# Substitutions in a minibinder against a *Cohnella ginsengisoli* protein

Target, a putative collagen-binding domain-containing protein from *Cohnella ginsengisoli*: MRHLKALIESRPYLSLAPAQELLASNLTGASYRVAARGDGYAYIYCPSGLYVEADGDVIPASSVEASWYDPRTGARTPAGIRDASGKLRYDAPSSGRGCDWVLTLEWTD

Starting binder, 67 residues: SLMNEVKRALRKLKRKVKATGNPTMEKNFKKLEKKVKDAEAKGAPADELEEILAEINFWIFIADLQQ

Predicted starting complex, target first:
């Protein structure tokens, strides 16, 4: 959890709030995605990797930058800049037991 | 039971959130409290309880960072 703590502390997390509305769809049970957002950013915790379907219409900006954060190592993998519109699918770099990922979304407008 | 585990986690979150003094965290806690109450009333299945527990545990982690 050291790396996840460091990720969250890298931004103004006192205003971090639940943001499940950022998810156009979710997975169930042990694969459930938990989403949180602050001002101009969001984190989506992804047990076992898999994917996120984000609702781009919820993002208060014209575009969004995405990256995958590995809480095991602290590594960050760019996932692109896209128009913040409609359903946005992001596939985690790896999936399966022990392959937790955090999708990081950032925006400015 | 899984519901008892959820309730135990919710009580822990309540204590952590109270210690933060953060209105955003207090508002979030009240939403989760309602979600647990609703889940118990309808006899929510194990999958749903696991999902609620995941949310509670994540927000306990966030609340701890604010201590």
């Amino acid at each position: 959890m050291r790396h996840l703590k460091a990720l969250i502390e890298s931004r103004p997390y006192l205003s971090l709030a639940p943001a499940q509305e950022l998810l156009a769809s979710n997975l169930t049970g042990a694969s459930y995605r938990v989403a949180a957002r602050g001002d101009g950013y969001a984190y989506i915790y992804c047990p076992s990797g898999l994917y996120v379907e984000a609702d781009g219409d919820v993002i208060p900006a014209s575009s969004v930058e995405a990256s995958w954060y590995d809480p095991r190592t602290g590594a960050r993998t760019p996932a692109g800049i896209r128009d913040a519109s409609g359903k946005l699918r992001y596939d985690a770099p790896s999936s399966g037991r022990g392959c937790d990922w955090v999708l990081t979304l950032e925006w400015t407008d | 039971s899984l519901m008892n585990e959820v309730k135990r986690a919710l009580r822990k979150l309540k204590r952590k959130v109270k210690a933060t003094g953060n209105p955003t965290m207090e508002k979030n806690f009240k939403k989760l409290e309602k979600k647990v109450k609703d889940a118990e009333a309808k006899g929510a299945p194990a999958d749903e309880l696991e999902e609620i527990l995941a949310e509670i545990n994540f927000w306990i982690f966030i609340a701890d960072l604010q201590q």

The site on the target spans helical residues including L4, K5 and I8, a loop from Y13 to P18, a second loop from L27 to Y32, and strand residues including V34, A36 and Y45. The binder meets it mainly through helix 3. All structures and binding outcomes here come from computation, not measurement. Each step modifies the baseline, the best design up to that point.

## Helix 3 along the loops and strands

In step 1, N28S with E51A is predicted to reduce affinity relative to the starting design. In helix 2, S28 only grazes target P18, against which N28 rests. In helix 3, A51 still meets target Y32 but lacks the glutamate's packing on target T28 and G29 and its hydrogen bond to the G29 backbone. Either shortened side chain could be responsible, and neither is kept.

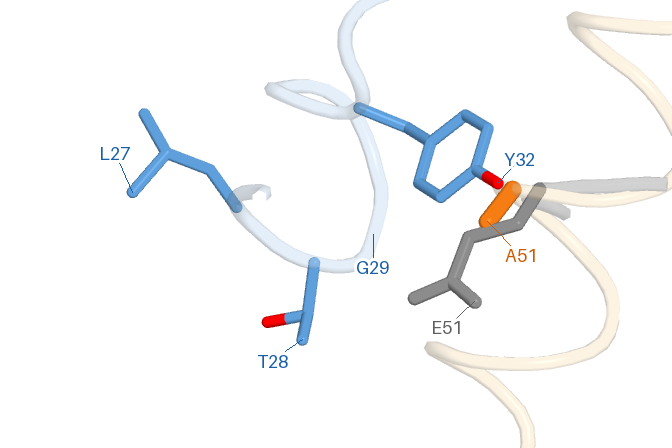
E51A near target T28, G29 and Y32, with the old side chain gray, the new one orange and target residues blue. Dashes in these pictures mark polar contacts in a single prediction; only those that persist from model to model count as bonds in the text.

Step 2, I62V in helix 3, gives essentially no change in computed affinity. Valine, one carbon smaller, loses steady contact with target L16, suggesting that this contact contributes little. The baseline stands.

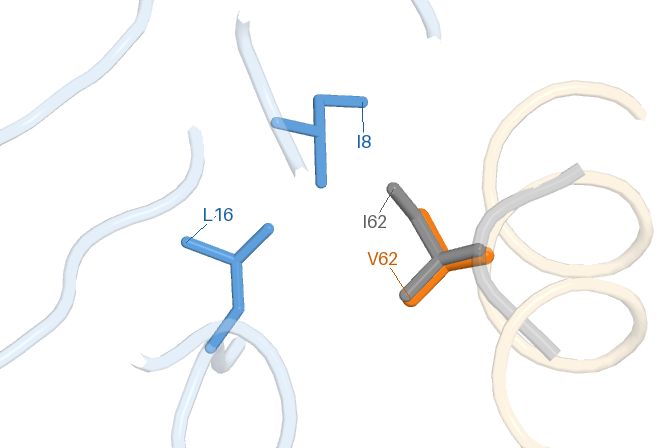
I62V beside target I8 and L16.

The F58Y variant of step 3 underperforms the baseline in predicted binding and is set aside. F58, midway along helix 3, lies against target V34 and A36, whereas the tyrosine variant cannot be placed reliably. The added hydroxyl may be poorly accommodated on this nonpolar patch.

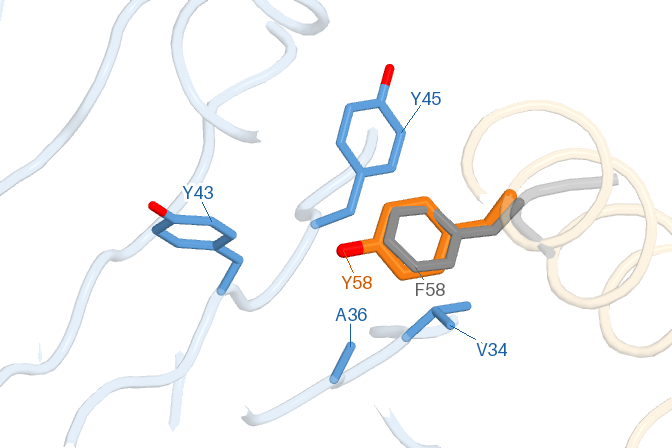
F58Y near target V34, A36 and Y45.

With E50A and I62V in step 4, the binder is expected to bind about as before, so the baseline is retained. Alanine gives up the contact of E50, early in helix 3, with target G29. V62 does reach target L16 in this model. Both positions appear to tolerate some trimming.

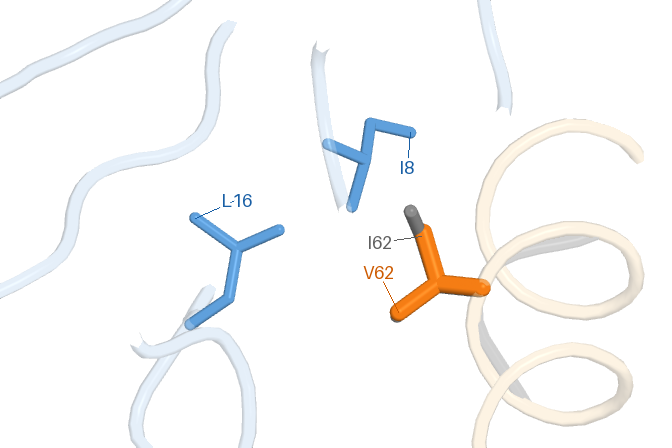
I62V with target I8 and L16.

## The middle of helix 3 and its flanks

With A54Q in step 5, the target is predicted to be held more tightly. Alanine only brushes target V34, while the longer, polar glutamine rests against target A30 and hydrogen-bonds to its backbone. This added reach probably explains the gain, and the variant becomes the baseline.

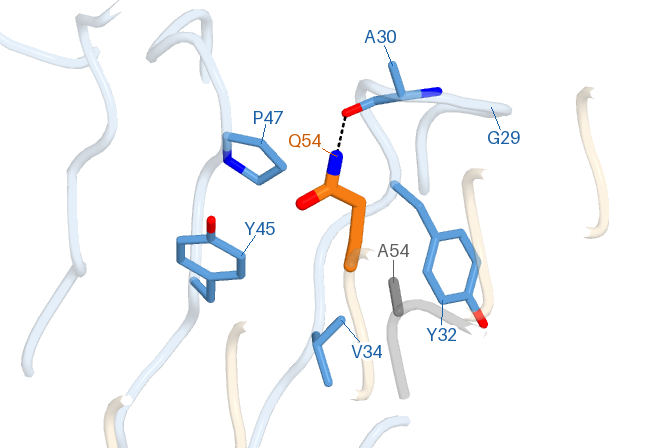
A54Q near target A30, Y32 and V34.

In step 6, W59F is predicted to reduce affinity sharply. The tryptophan, in helix 3, covers target A17, P18 and A36, whereas phenylalanine makes no lasting contact. The larger ring system seems necessary to bridge loop and strand, and W59 stays.

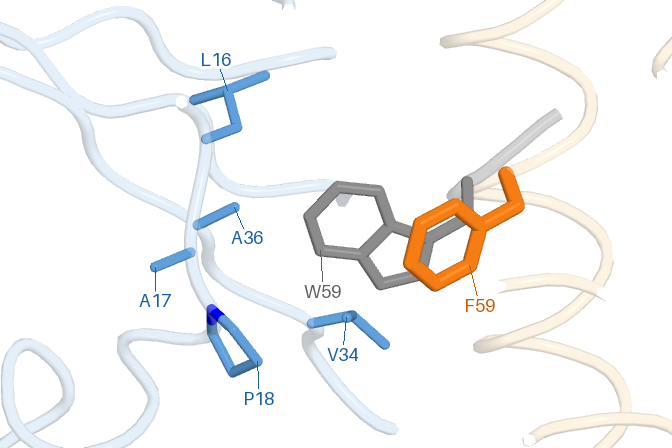
W59F near target A17, P18 and A36.

Step 7, T20E with E51P, produces a large loss in computed affinity and is discarded. Position 20, in helix 1, has no stable target contact with either residue. P51 retains target Y32 but loses T28, G29 and the hydrogen bond. Proline may also distort helix 3, although its effect is not isolated.

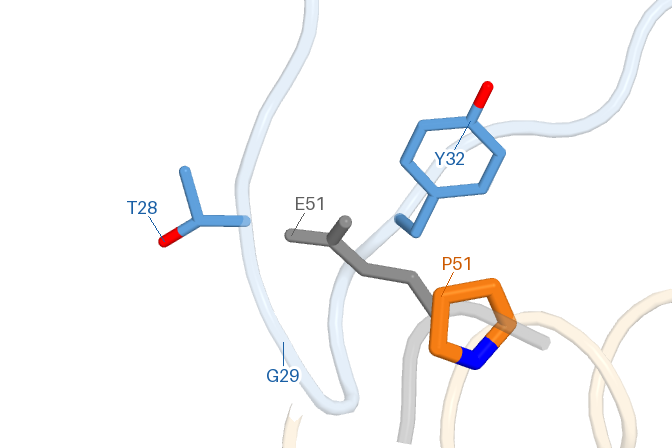
E51P beside target T28, G29 and Y32.

The step 8 variant, E50G with F58Y, falls far below the baseline in predicted binding and is dropped. In the baseline, E50 touches target G29 and hydrogen-bonds to the A30 backbone; glycine does neither and tends to loosen helices. Y58 keeps target V34 but loses A36 and Y45, consistent with the poor fit inferred in step 3.

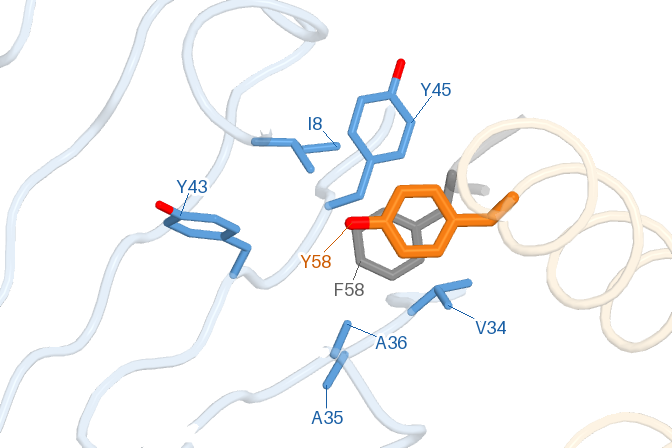
F58Y against target V34, A36 and Y45.

With N57M and I62E in step 9, the binder is expected to bind much less avidly, and the baseline holds. N57, in helix 3, has no persistent target contact, and I62 lies against target L16. The variant yields no dependable pose. A charge beside that leucine is a plausible cause, but the methionine cannot be excluded.

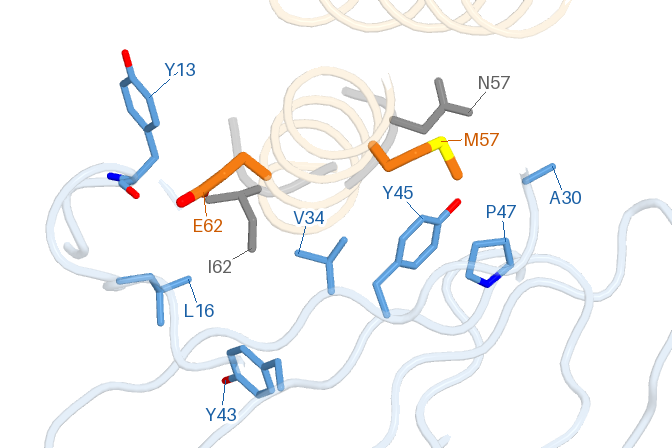
I62E and N57M near target L16, V34 and Y45.

With T20S and Q54E in step 10, the modelled hold on the target is tighter, and both carry forward. S20, like threonine, makes no steady contact. E54 exchanges the glutamine's hydrogen bond for glancing contacts with target G29, A30, Y32, V34 and P47. These contacts do not explain the gain, and neither substitution is tested alone.

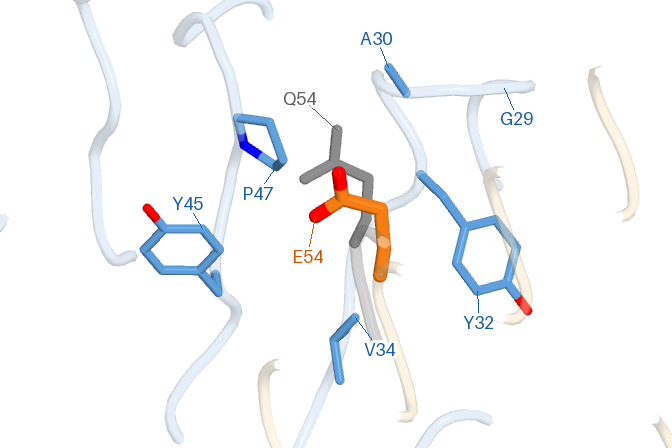
Q54E among target G29, A30, Y32, V34 and P47.

## The two ends of the interface

In step 11, T24I with F61Y is predicted to enhance affinity and becomes the baseline. In helix 2, the more hydrophobic I24 adds target S15 to the threonine's contact with A17. In helix 3, F61 lies against target M1, L4, K5 and I8. Y61 keeps the packing on L4 and I8 and hydrogen-bonds to the backbone of M1 and K5, which apparently offers partners for a hydroxyl. Either substitution, or both, may supply the gain.

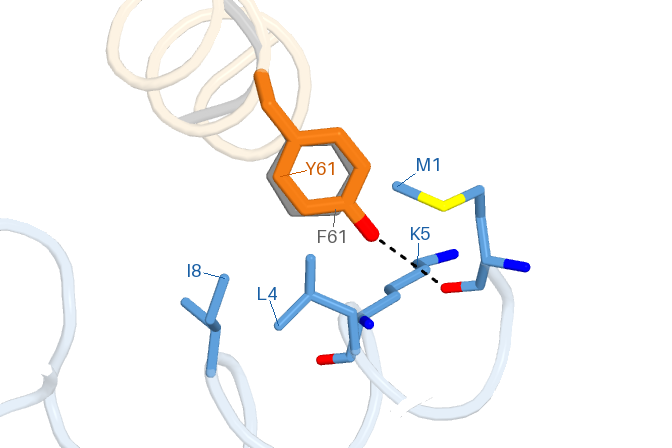
F61Y against target M1, L4, K5 and I8.

Step 12, D47A with E51R, gives a large loss in computed affinity and is not adopted. D47, early in helix 3, only skims target T28 and G29, while E51 packs and hydrogen-bonds there. No reliable pose emerges for the variant. Placing a long, oppositely charged residue at 51 is the likelier cause, given that position's closer involvement.

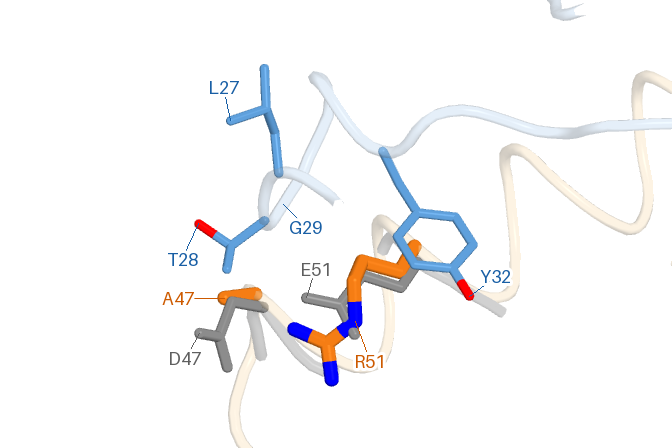
E51R and D47A beside target T28, G29 and Y32.

The E51R and E54W variant of step 13 greatly underperforms the baseline in predicted binding and is rejected. The binder shifts on the target. R51 leaves target T28, G29 and Y32 for A30, P47 and a salt bridge with D100. W54 moves from target A30 and Y32 to M1, L4, V34 and Y45. Helix 2 gains contacts with target P18 and Y32, but binder N22 and I24 lose their hold on target L14, S15 and A17. The new contacts seem a poor exchange for the original arrangement.

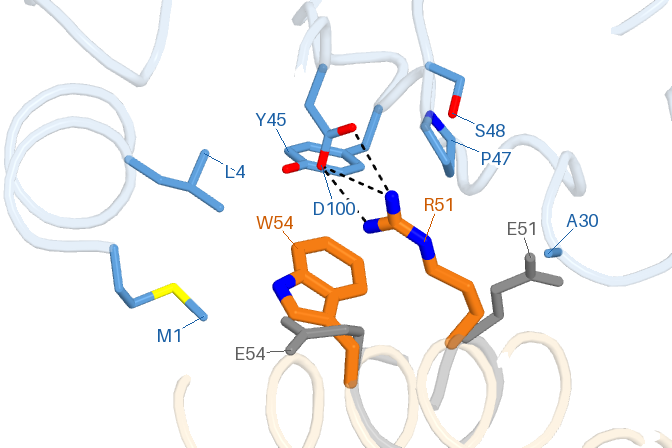
E51R and E54W near target A30, Y45, P47 and D100, with the old binder laid onto the new pose.

With N22Y and L65F in step 14, the binder is expected to bind far less avidly, so neither is retained. In the loop before helix 2, Y22 touches target L14 without the asparagine's hydrogen bond to its backbone. Near the end of helix 3, F65 adds target E9 to the leucine's contacts with K5, I8 and Y13, but loses the backbone hydrogen bond to Y13. Binder I24, E54 and Q66 also lose contacts, suggesting that the bulkier rings disturb the fit.

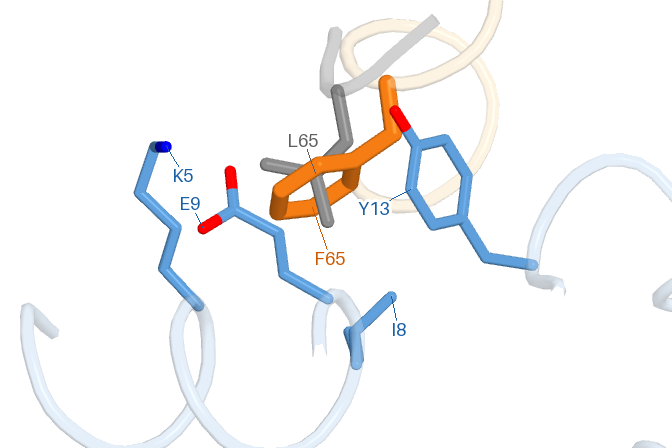
L65F near target K5, I8, E9 and Y13.

## The strand patch and the bordering loops

With E55Q and F58K in step 15, the target is predicted to be held much more weakly, and the baseline remains. E55, in helix 3, rests on target Y32, and F58 on V34, A36 and Y45. The variant's placement is uncertain. Putting lysine on this hydrophobic patch probably costs more than the conservative change at 55.

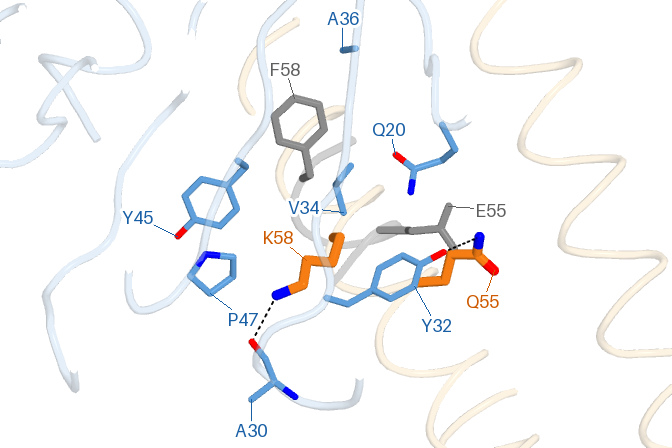
F58K and E55Q near target Y32, V34, A36 and Y45.

In step 16, N22K with I24K is predicted to reduce affinity greatly and is set aside. K22 preserves the hydrogen bond to target L14, while K24 keeps A17 but loses S15. Elsewhere, binder I62 gains target L16 and the hydrogen bond to target Y13 passes from L65 to Q66, but E54 leaves target A30 and Y32. Two nearby positive charges may unsettle this edge, though their effects are not separated.

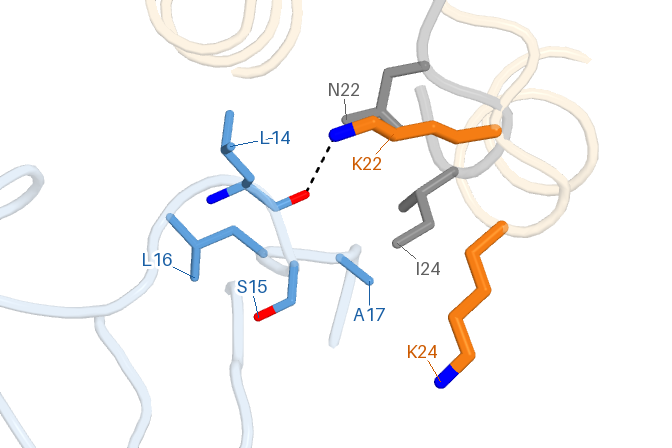
I24K and N22K along target L14, S15 and A17.

Step 17, Q66D, gives a large loss in computed affinity, and glutamine stays. Q66, at the end of helix 3, lies against target Y13 and L14. The shorter, charged aspartate scarcely reaches Y13, and binder E54 also loses target Y32. Length, neutrality or both appear to matter here.

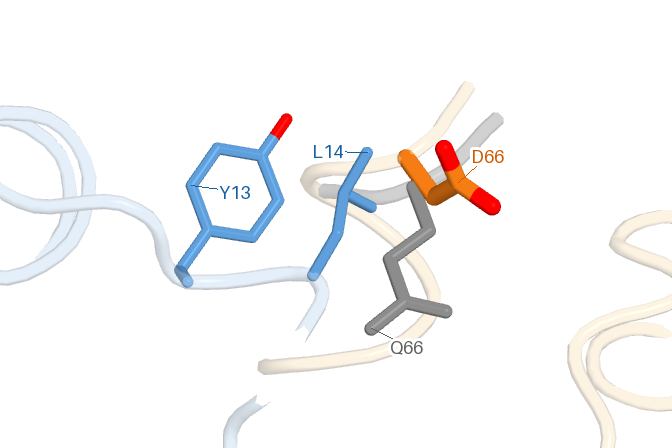
Q66D beside target Y13 and L14.

The N22V and D47L variant of step 18 underperforms the baseline in predicted binding and is not kept. L47 sits more firmly on target G29 than aspartate does, but V22 loses the hydrogen bond to target L14 and barely contacts it. Binder W59 also loses target L16. The added packing apparently fails to offset these losses.

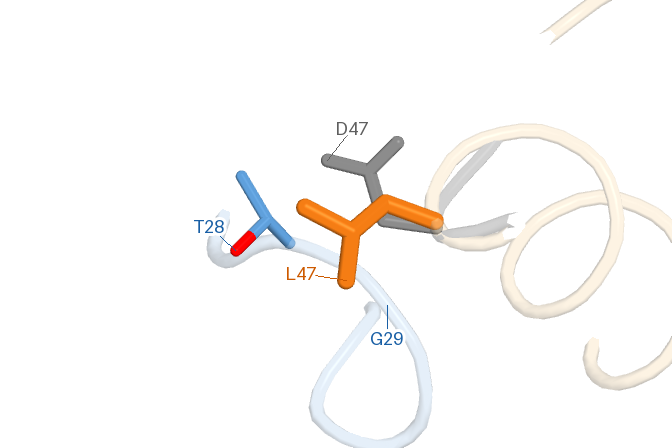
D47L beside target T28 and G29.

## The complete interface

The best design is that of step 11, which differs from the start by T20S, T24I, A54E and F61Y. It is predicted to bind far better than the starting design, with a confidently modelled interface.

Final binder: SLMNEVKRALRKLKRKVKASGNPIMEKNFKKLEKKVKDAEAKGAPADELEEILEEINFWIYIADLQQ

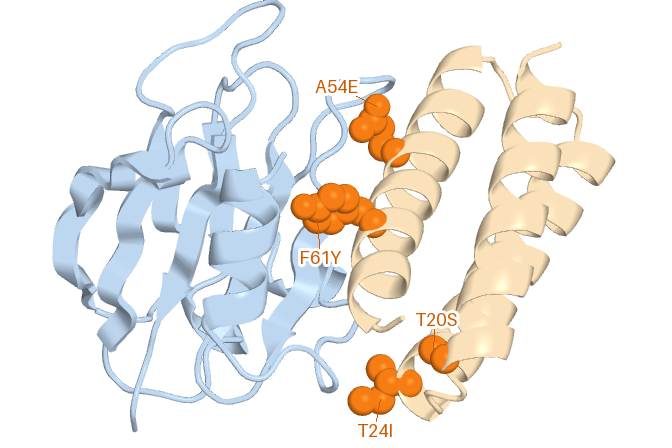
The final complex, with the target pale blue, the binder pale orange and side chains that differ from the start as orange spheres.

The predictions favor an aromatic center on helix 3, with F58 on target V34, A36 and Y45, and W59 spanning target L16 to P18 and A36. Tyrosine at 58 and phenylalanine at 59 each fare worse even as single substitutions.

Around this center, the models favor hydrogen bonds to the target backbone: binder E51 to G29, N22 to L14, Y61 to M1 and K5, and L65 to Y13. They also favor glutamine or glutamate at 54, and Q66 over aspartate against target Y13 and L14. Hydrophobic I24 suits target S15 and A17, although it and Y61 are supported only as a pair.

Alanine at 50 and valine at 62 are tolerated. On the evidence of paired substitutions, the predictions argue against replacing E51 or N22, placing glycine or proline early in helix 3, adding bulky rings at 54 or 65, and introducing charge at 24, 58 or 62.